# Reading a nanobody interface through its mutants

The target is a DUF7674 domain-containing protein from Hyphomicrobiales, and the binder is a nanobody. Every structure and change in binding described here is computed rather than measured.

Target sequence: MISKNDMFDPMLAACPTFVPAWRAFLNHWEDSKEGLPYYLALQDLAHHLVEQLHAGETKHFEVVFDVVERWHCEGDQYVKEAATIGLLEGIQNVSLNRGIDPRRFEFWLKSESKRWWETLNRFWNGEDIPN

Starting nanobody: QVQLVESGGGLVQAGDSLRLSCAASGRTDDLIAMGWFRQAPGKERERVASIRMLFGTTDYADSVKGRFTISRDNAKRTLYLQMNTLKPEDTAVYYCAALSWDKPSYWGQGTQVTVSS

The predicted pose of the binder on its target:
């Protein structure tokens, strides 16, 4: 079971270009008594991945989205929620705000991460409301 | 399993306020996010306001920003939508919805809000 304290280690290995942003996050919050606000780190990661997609720098995306799949499959409840409404929804929102088609990410999504990606789209579009 | 029951709708005049409530019962520990949606006759459903359980972050449709406020009372398991400065274009059936792990979504029956000019 992957916990919130362990979830970023494999992501940093998969996406070394995110390490500077992660270190900046840790330095900024080093004195926090309330723990680390991992939601903000997930938003930073979403921005980073969208920027890389836009620049065509996607060679590592297969390994990145393997990690996201492990978060959904092996994570505790916090990690699963963080993967879904933190990262996947974050990627959707950042893509749309920048005029980038978020569906371009679907190429790398695996079974569980793709299911939750599609669930997010249906839910927030109101497609599951009974007629 | 979760059940959602909306209340607080009705007929009001433009400029009035209303507060919608959504009582959640059952196993609410699996809820990921909640929100309010609305559908006017002949229009597509639209998201009005949302809240994420884990992070507490909220979002609003542009048409309601500054007028509507989503909030939650965890002790009462109740989601609220405070609607101020209501306009005729806010007339719709309002639905409470929840995204969950055990079933992707739960929806209430809807409550009618009618704003006369």
């Amino acid at each position: 079971m992957i916990s919130k304290n362990d979830m970023f280690d494999p992501m940093l290995a998969a996406c070394p270009t995110f390490v500077p942003a992660w270190r900046a996050f840790l330095n900024h919050w080093e004195d926090s008594k309330e723990g680390l606000p991992y939601y903000l780190a997930l938003q930073d990661l979403a921005h980073h991945l969208v920027e890389q997609l836009h620049a065509g720098e996607t060679k590592h995306f297969e390994v990145v989205f393997d990690v996201v799949e492990r978060w959904h499959c092996e994570g505790d409840q916090y990690v699963k929620e963080a993967a879904t409404i933190g990262l996947l929804e974050g990627i959707q929102n950042v893509s749309l705000n920048r005029g980038i088609d978020p569906r371009r990410f679907e190429f790398w999504l695996k079974s569980e991460s793709k299911r939750w990606w599609e669930t997010l789209n249906r839910f927030w579009n109101g497609e599951d409301i009974p007629n | 399993q979760v059940q959602l029951v909306e209340s607080g709708g009705g007929l009001v005049q433009a400029g009035d306020s209303l507060r919608l409530s959504c009582a959640a019962s059952g196993r609410t520990d699996d809820l990921i996010a909640m929100g309010w949606f609305r559908q006017a006759p002949g229009k597509e459903r639209e998201r009005v306001a949302s809240i994420r359980m884990l992070f507490g972050t909220t979002d609003y449709a542009d048409s309601v920003k500054g007028r509507f406020t989503i909030s939650r009372d965890n002790a009462k398991r109740t989601l609220y939508l405070q609607m101020n400065t209501l306009k005729p274009e806010d007339t719709a059936v309002y639905y409470c919805a929840a995204l969950s792990w055990d079933k992707p979504s739960y929806w209430g029956q809807g409550t009618q809000v009618t704003v006369s000019s």

Residues are numbered sequentially along each chain, without an antibody numbering scheme. The starting design meets a helical face of the target and an adjoining loop. Its CDR2 lies against the target's Y39, Y78, E81, A82 and I85, with binder R52 forming a salt bridge to target E89. CDR1 touches I85, W116 and W124, while CDR3 reaches K80, E81, W116 and F123. Framework residues F37, R45, Y95 and W107 gather around the target's loop at I129.

All mutations are in the binder, and each mutant is built from and compared with the running best, initially the starting design.

## Mutant 1

Problem: L54 in CDR2 rests on the target's Y78 and E81. How does L54→I alter the interaction?

Solution: The predicted interaction is essentially unaltered, so L54 stays. Isoleucine keeps those contacts and adds A82, and binder I32 now touches E81. The similarly sized hydrophobic side chains appear interchangeable here.

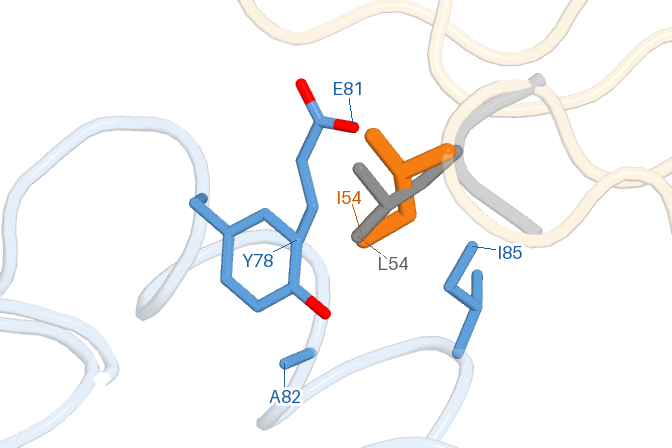
L54→I near the target's Y78, E81, A82 and I85, with the old side chain gray, the new one orange and target residues blue. In every panel, a dashed line is a polar contact in that particular model; the discussion ignores those that don't recur across predictions.

## Mutant 2

Problem: In CDR2, L54 touches target Y78 and E81, and F55 touches Y39, A82 and I85. D102 in CDR3 has no lasting contact. Are L54→G, F55→Y and D102→S together likely to harm binding?

Solution: Yes, predicted binding is far worse, and the mutations are dropped. No reliable bound structure emerges, and this mutant alone cannot show which change is responsible.

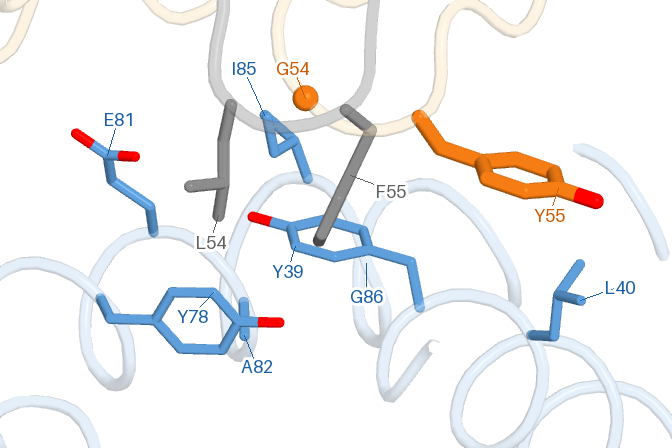
L54→G and F55→Y near the target's Y39, Y78, E81, A82 and I85.

## Mutant 3

Problem: L54→G alone removes the side chain lying on target Y78 and E81. Should we worry about binding?

Solution: Yes, it is predicted to worsen greatly, so L54 stays. The glycine backbone hydrogen-bonds to E81, and binder W101 to Q77, but binder R45 loses its bond to the I129 backbone. In this version of CDR2, the new bonds probably cannot replace leucine's packing.

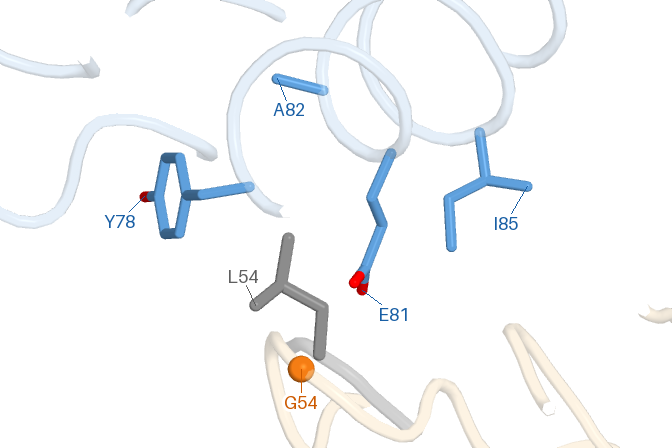
L54→G beside the target's Y78, E81, A82 and I85.

## Mutant 4

Problem: F55 sits against the target's Y39, A82 and I85. How does F55→Y alter the interaction?

Solution: The predicted interaction is greatly diminished, and F55 stays. The mutant has no dependable placement on the target. Tyrosine's hydroxyl may be hard to accommodate on this largely hydrophobic patch with the surrounding binder as it stands.

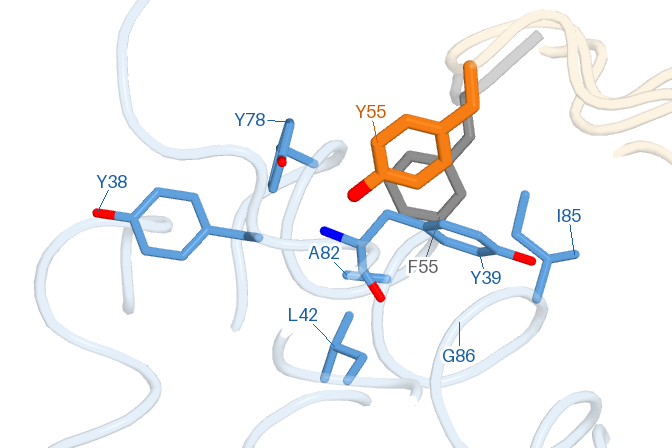
F55→Y, laid onto the earlier design's pose, near the target's Y39, Y78, A82 and I85.

## Mutant 5

Problem: W101 in CDR3 contacts the target's K80, E81 and W116. Is W101→L likely to be harmful?

Solution: No, it is predicted to be beneficial and becomes the running best. Leucine touches Q77, K80 and W116. Binder I32 trades W116 for E81 and T84, while binder W107 leaves F123. A smaller hydrophobic side chain may let CDR1 and CDR3 settle better against the helices.

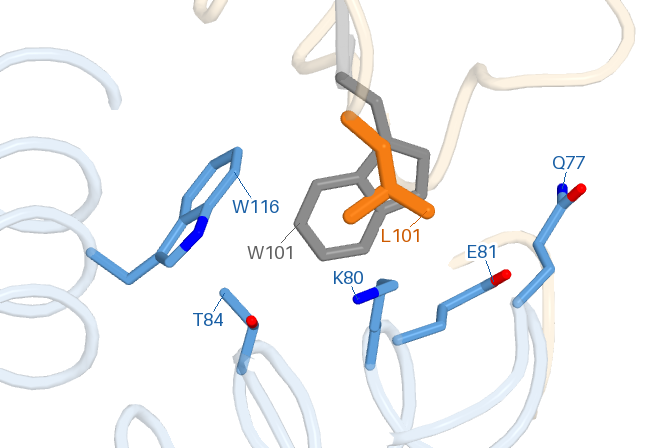
W101→L among the target's Q77, K80, E81, T84 and W116.

## Mutant 6

Problem: K103 in CDR3 makes no consistent target contact. Is K103→R cause for concern?

Solution: No, it should enhance predicted binding, and it joins L101 in the running best. Arginine lies against target R115, and binder D59 approaches target E89. Both pairings bring like charges together. Arginines can stack their flat ends, but these contacts do not readily explain the gain.

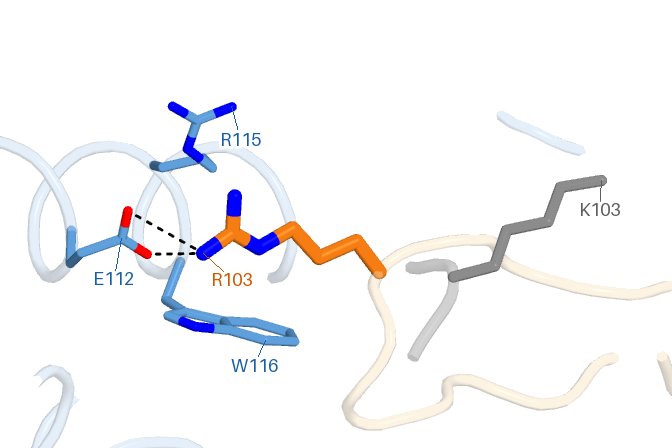
K103→R near the target's E112, R115 and W116.

## Mutant 7

Problem: L54 now touches target Y78, E81 and A82, and its backbone hydrogen-bonds to E81. How does L54→G alter the interaction in this background?

Solution: The predicted interaction is greatly diminished, so L54 stays. Glycine only grazes E81, and binder D59 moves away from E89. The CDR3 mutations evidently do not suffice to offset the lost packing.

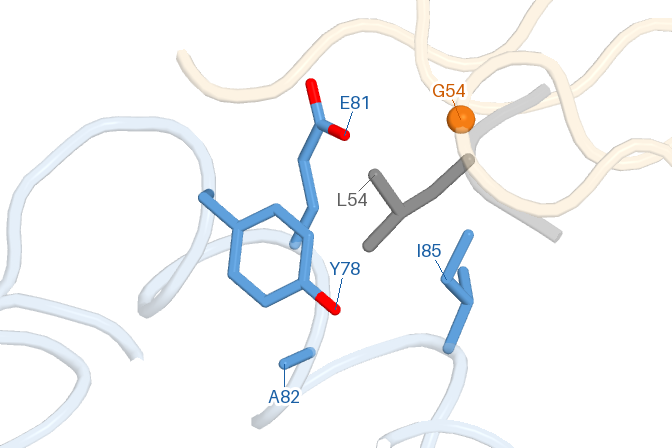
L54→G next to the target's Y78, E81, A82 and I85.

## Mutant 8

Problem: T57 in CDR2 leans on target Y39. Is T57→G likely to be harmful?

Solution: No, it is predicted to be about neutral, and the running best is unchanged. Glycine gives up the Y39 contact, binder F55 loses A82, and binder D59 leaves E89. Threonine's contact seems to contribute little.

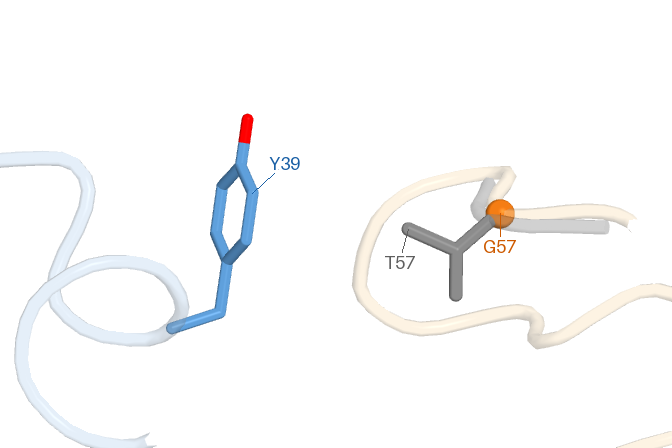
T57→G beside the target's Y39.

## Mutant 9

Problem: R52 in CDR2 lies against target I85 and W124 and forms a salt bridge with E89. Might R52→T wreck binding?

Solution: Yes, binding is predicted to worsen greatly, so R52 stays. Threonine retains only I85, and framework contacts with the target's loop shift, with F37 losing I129 and R45 losing a bond to the G126 backbone. A short, neutral side chain presumably cannot replace arginine's reach and charge.

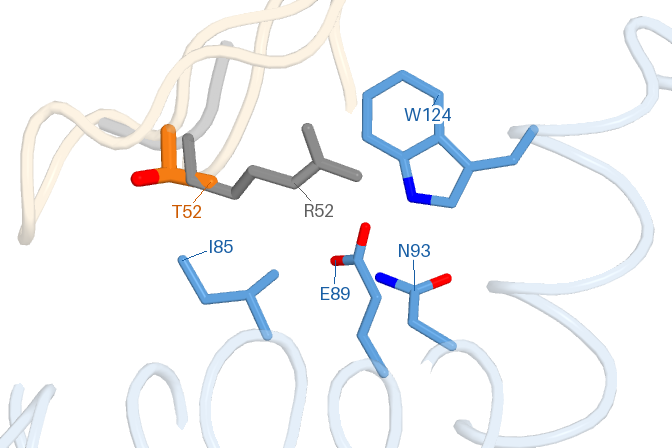
R52→T near the target's I85, E89, N93 and W124.

## Mutant 10

Problem: Binder L54 contacts target Y78, E81 and A82, F55 contacts Y39, A82 and I85, and T57 contacts Y39. How do L54→G, F55→Y and T57→G together alter the interaction?

Solution: The predicted interaction is enhanced, and all three enter the running best. G54 hydrogen-bonds to E81 through its backbone, Y55 rests on Y39 and I85, and G57 has no lasting contact. Binder D59 also leaves E89.

None of these mutations helps when tested singly, so the credit belongs to the combination. Glycine allows backbone shapes that other residues resist, and having one on either side may let the tyrosine settle. The CDR3 background could also matter, since the earlier Y55 mutants lack L101 and R103.

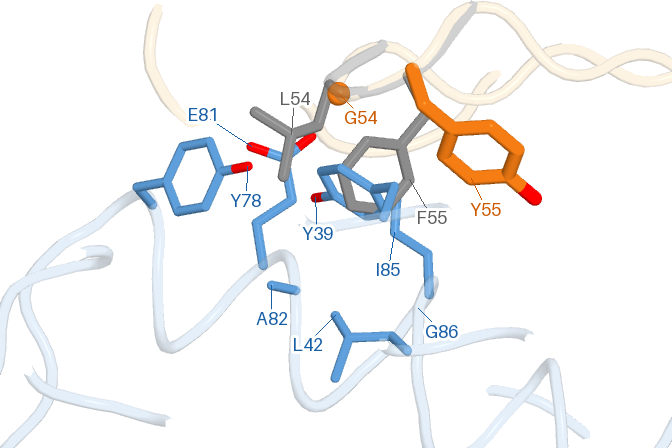
L54→G and F55→Y near the target's Y39, Y78, E81, A82 and I85.

## Mutant 11

Problem: The backbone of D29 in CDR1 hydrogen-bonds to target Q77. In CDR3, L99 touches F123, and L101 touches Q77, K80 and W116. Are D29→L, L99→I and L101→W together likely to be harmful?

Solution: Yes, they are predicted to be very harmful and are discarded. No trustworthy complex results. Restoring tryptophan reverses an earlier gain, but its share of the loss cannot be separated here.

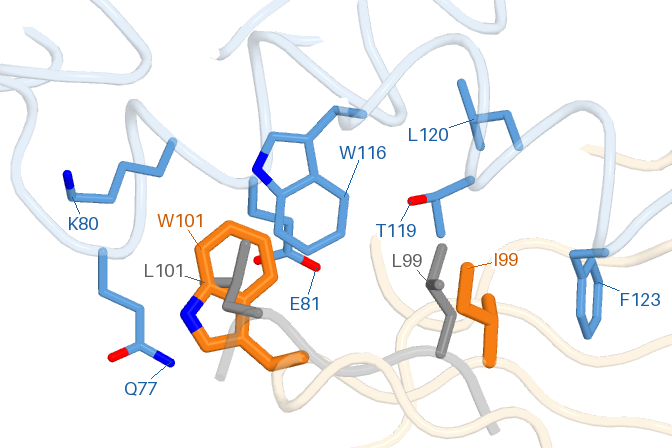
L99→I and L101→W near the target's Q77, K80, W116 and F123.

## Mutant 12

Problem: In CDR2, S50 touches target W124, and Y55 touches Y39 and I85. S100 in CDR3 grazes W116. Should S50→F, Y55→Q and S100→V together worry us?

Solution: Yes, predicted binding is far worse, and none is kept. The binding geometry becomes uncertain. Crowding at W124 or losing the ring against Y39 could contribute, though no mutation is isolated.

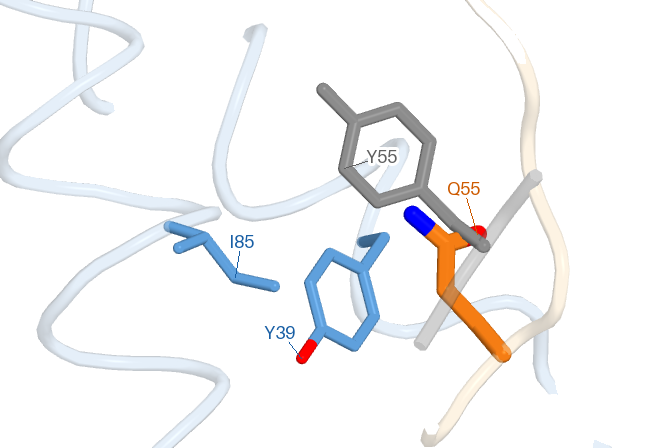
Y55→Q beside the target's Y39 and I85.

## Mutant 13

Problem: I32 in CDR1 nestles against target E81, T84 and I85. How does I32→H alter the interaction?

Solution: The predicted interaction is greatly diminished, so I32 stays. No convincing docked arrangement remains. Histidine's flat, polar ring is probably a poor substitute for a branched hydrocarbon against this helix.

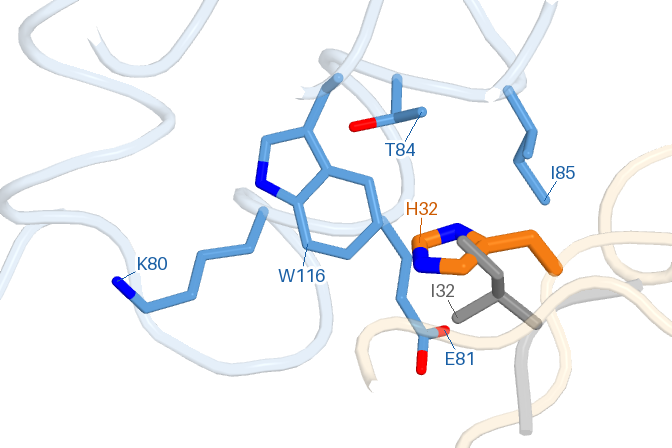
I32→H among the target's K80, E81, T84, I85 and W116.

## Mutant 14

Problem: Binder S50 touches target W124, the G54 backbone bonds to E81, and L101 touches Q77, K80 and W116. Are S50→I, G54→F and L101→I together likely to be harmful?

Solution: Yes, a large loss is predicted, and the running best stands. I50 still meets W124, but binder A33 no longer does. F54 reaches Y39 and Y78 without the E81 bond, and I101 exchanges Q77 for E81. Added bulk may displace CDR2, but any of the three could be at fault.

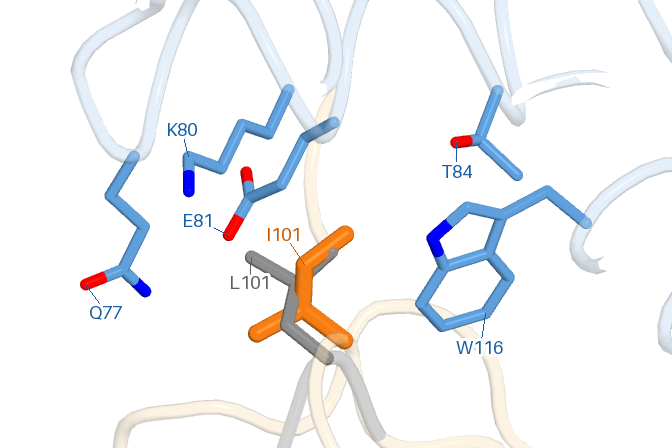
L101→I near the target's Q77, K80, E81, T84 and W116.

## Mutant 15

Problem: G54 meets target E81 through a backbone hydrogen bond. Is there reason to worry about G54→V?

Solution: Yes, binding is predicted to worsen greatly, so G54 stays. Valine touches E81 but loses the bond. Since leucine and isoleucine both serve alongside F55 and T57, the need for glycine seems specific to the remodelled loop, whose backbone valine may constrain.

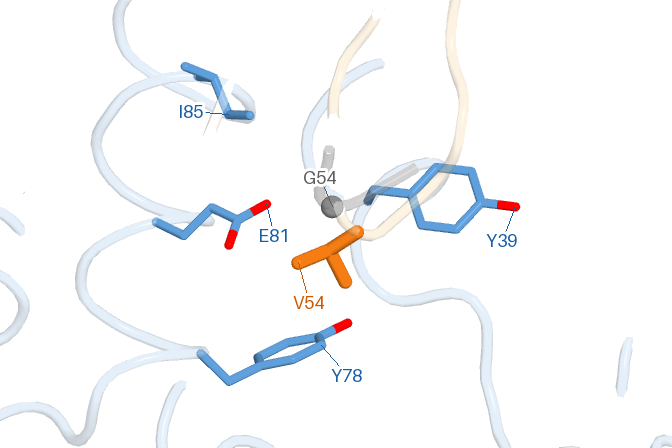
G54→V near the target's Y39, Y78, E81 and I85.

## Mutant 16

Problem: L101 lies against target Q77, K80 and W116. How does L101→N alter the interaction?

Solution: The predicted interaction is greatly diminished, and L101 stays. The mutant cannot be placed reliably. Asparagine resembles leucine in shape but is polar, suggesting that this site needs hydrophobic contact with W116 and the hydrocarbon stretch of K80.

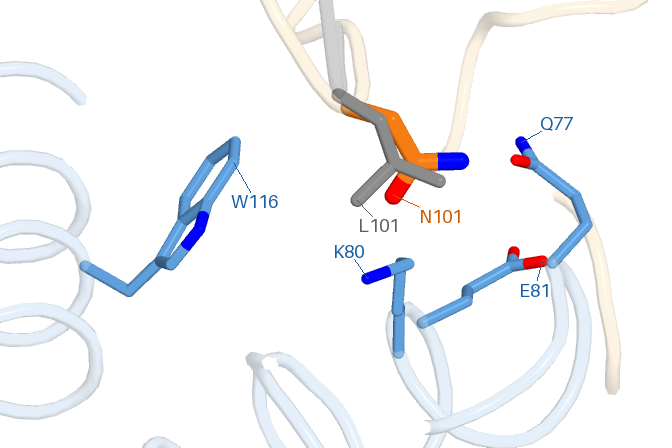
L101→N beside the target's Q77, K80, E81 and W116.

## Mutant 17

Problem: S100 in CDR3 only brushes target W116. Is S100→N likely to be harmful?

Solution: Yes, predicted binding is worse, so S100 stays. Asparagine makes the same faint contact. Binder R103, away from target R115 in the running best, returns to it, and binder R45 loses packing against G126. These shifts offer no clear explanation.

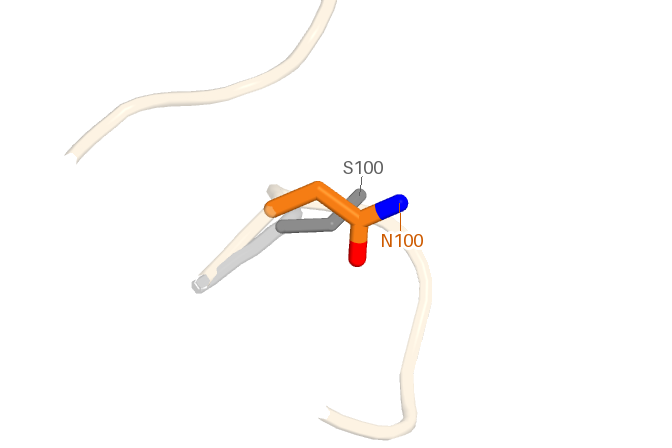
S100→N, with no target residue close enough to be drawn.

## Mutant 18

Problem: L99 in CDR3 rests on target F123. Should we be concerned about L99→I?

Solution: Yes, binding is predicted to worsen greatly, and L99 stays. No credible bound arrangement emerges. Isoleucine branches closer to the backbone, which may spoil the fit at F123 or the shape of CDR3. This mutation could by itself account for the loss in mutant 11.

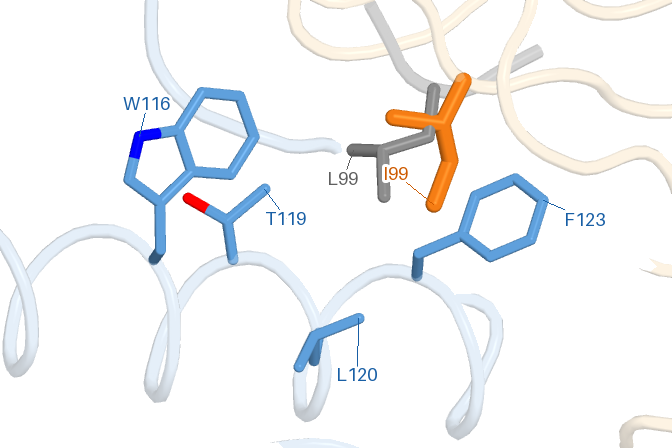
L99→I near the target's W116, T119, L120 and F123.

## The overall best and what the target wants

The overall best is mutant 10, carrying L54→G, F55→Y, T57→G, W101→L and K103→R. It is predicted to bind far better than the starting design, with a confidently modelled interface.

Final nanobody: QVQLVESGGGLVQAGDSLRLSCAASGRTDDLIAMGWFRQAPGKERERVASIRMGYGGTDYADSVKGRFTISRDNAKRTLYLQMNTLKPEDTAVYYCAALSLDRPSYWGQGTQVTVSS

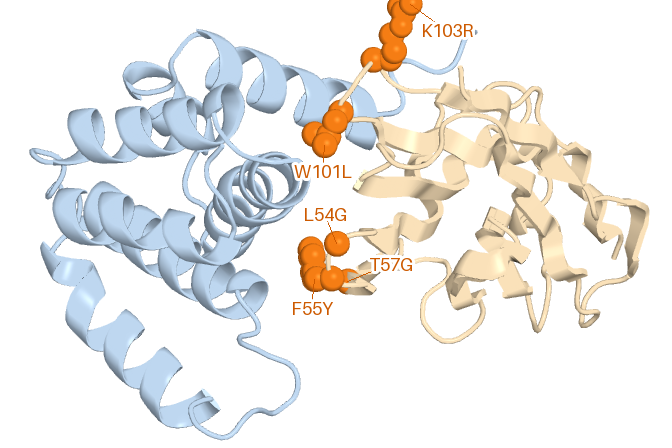
The final complex, with the target pale blue, the binder pale orange and side chains that differ from the start shown as orange spheres.

The predictions favor well-fitted hydrophobic side chains against the target's helices: binder I32 on E81, T84 and I85, L99 on F123, and L101 on Q77, K80 and W116. They also favor the long, positive R52, which spans I85 and W124 and pairs with E89. Arginine at binder position 103 and serine at 100 are preferred for less evident reasons.

In CDR2, the predictions favor G54, Y55 and G57 as a set, with a backbone bond to target E81 and an aromatic ring against Y39 and I85. Binder F37, R45, Y95, S105 and W107 hold the target's loop from G126 to P130 in the final model, though no mutant tests them.

The predictions argue against histidine at binder position 32, asparagine at 100 or 101, threonine at 52, isoleucine at 99, and valine at 54 in the remodelled loop. They also discourage introducing G54 or Y55 alone, since what suits this part of the target appears to depend on the whole loop.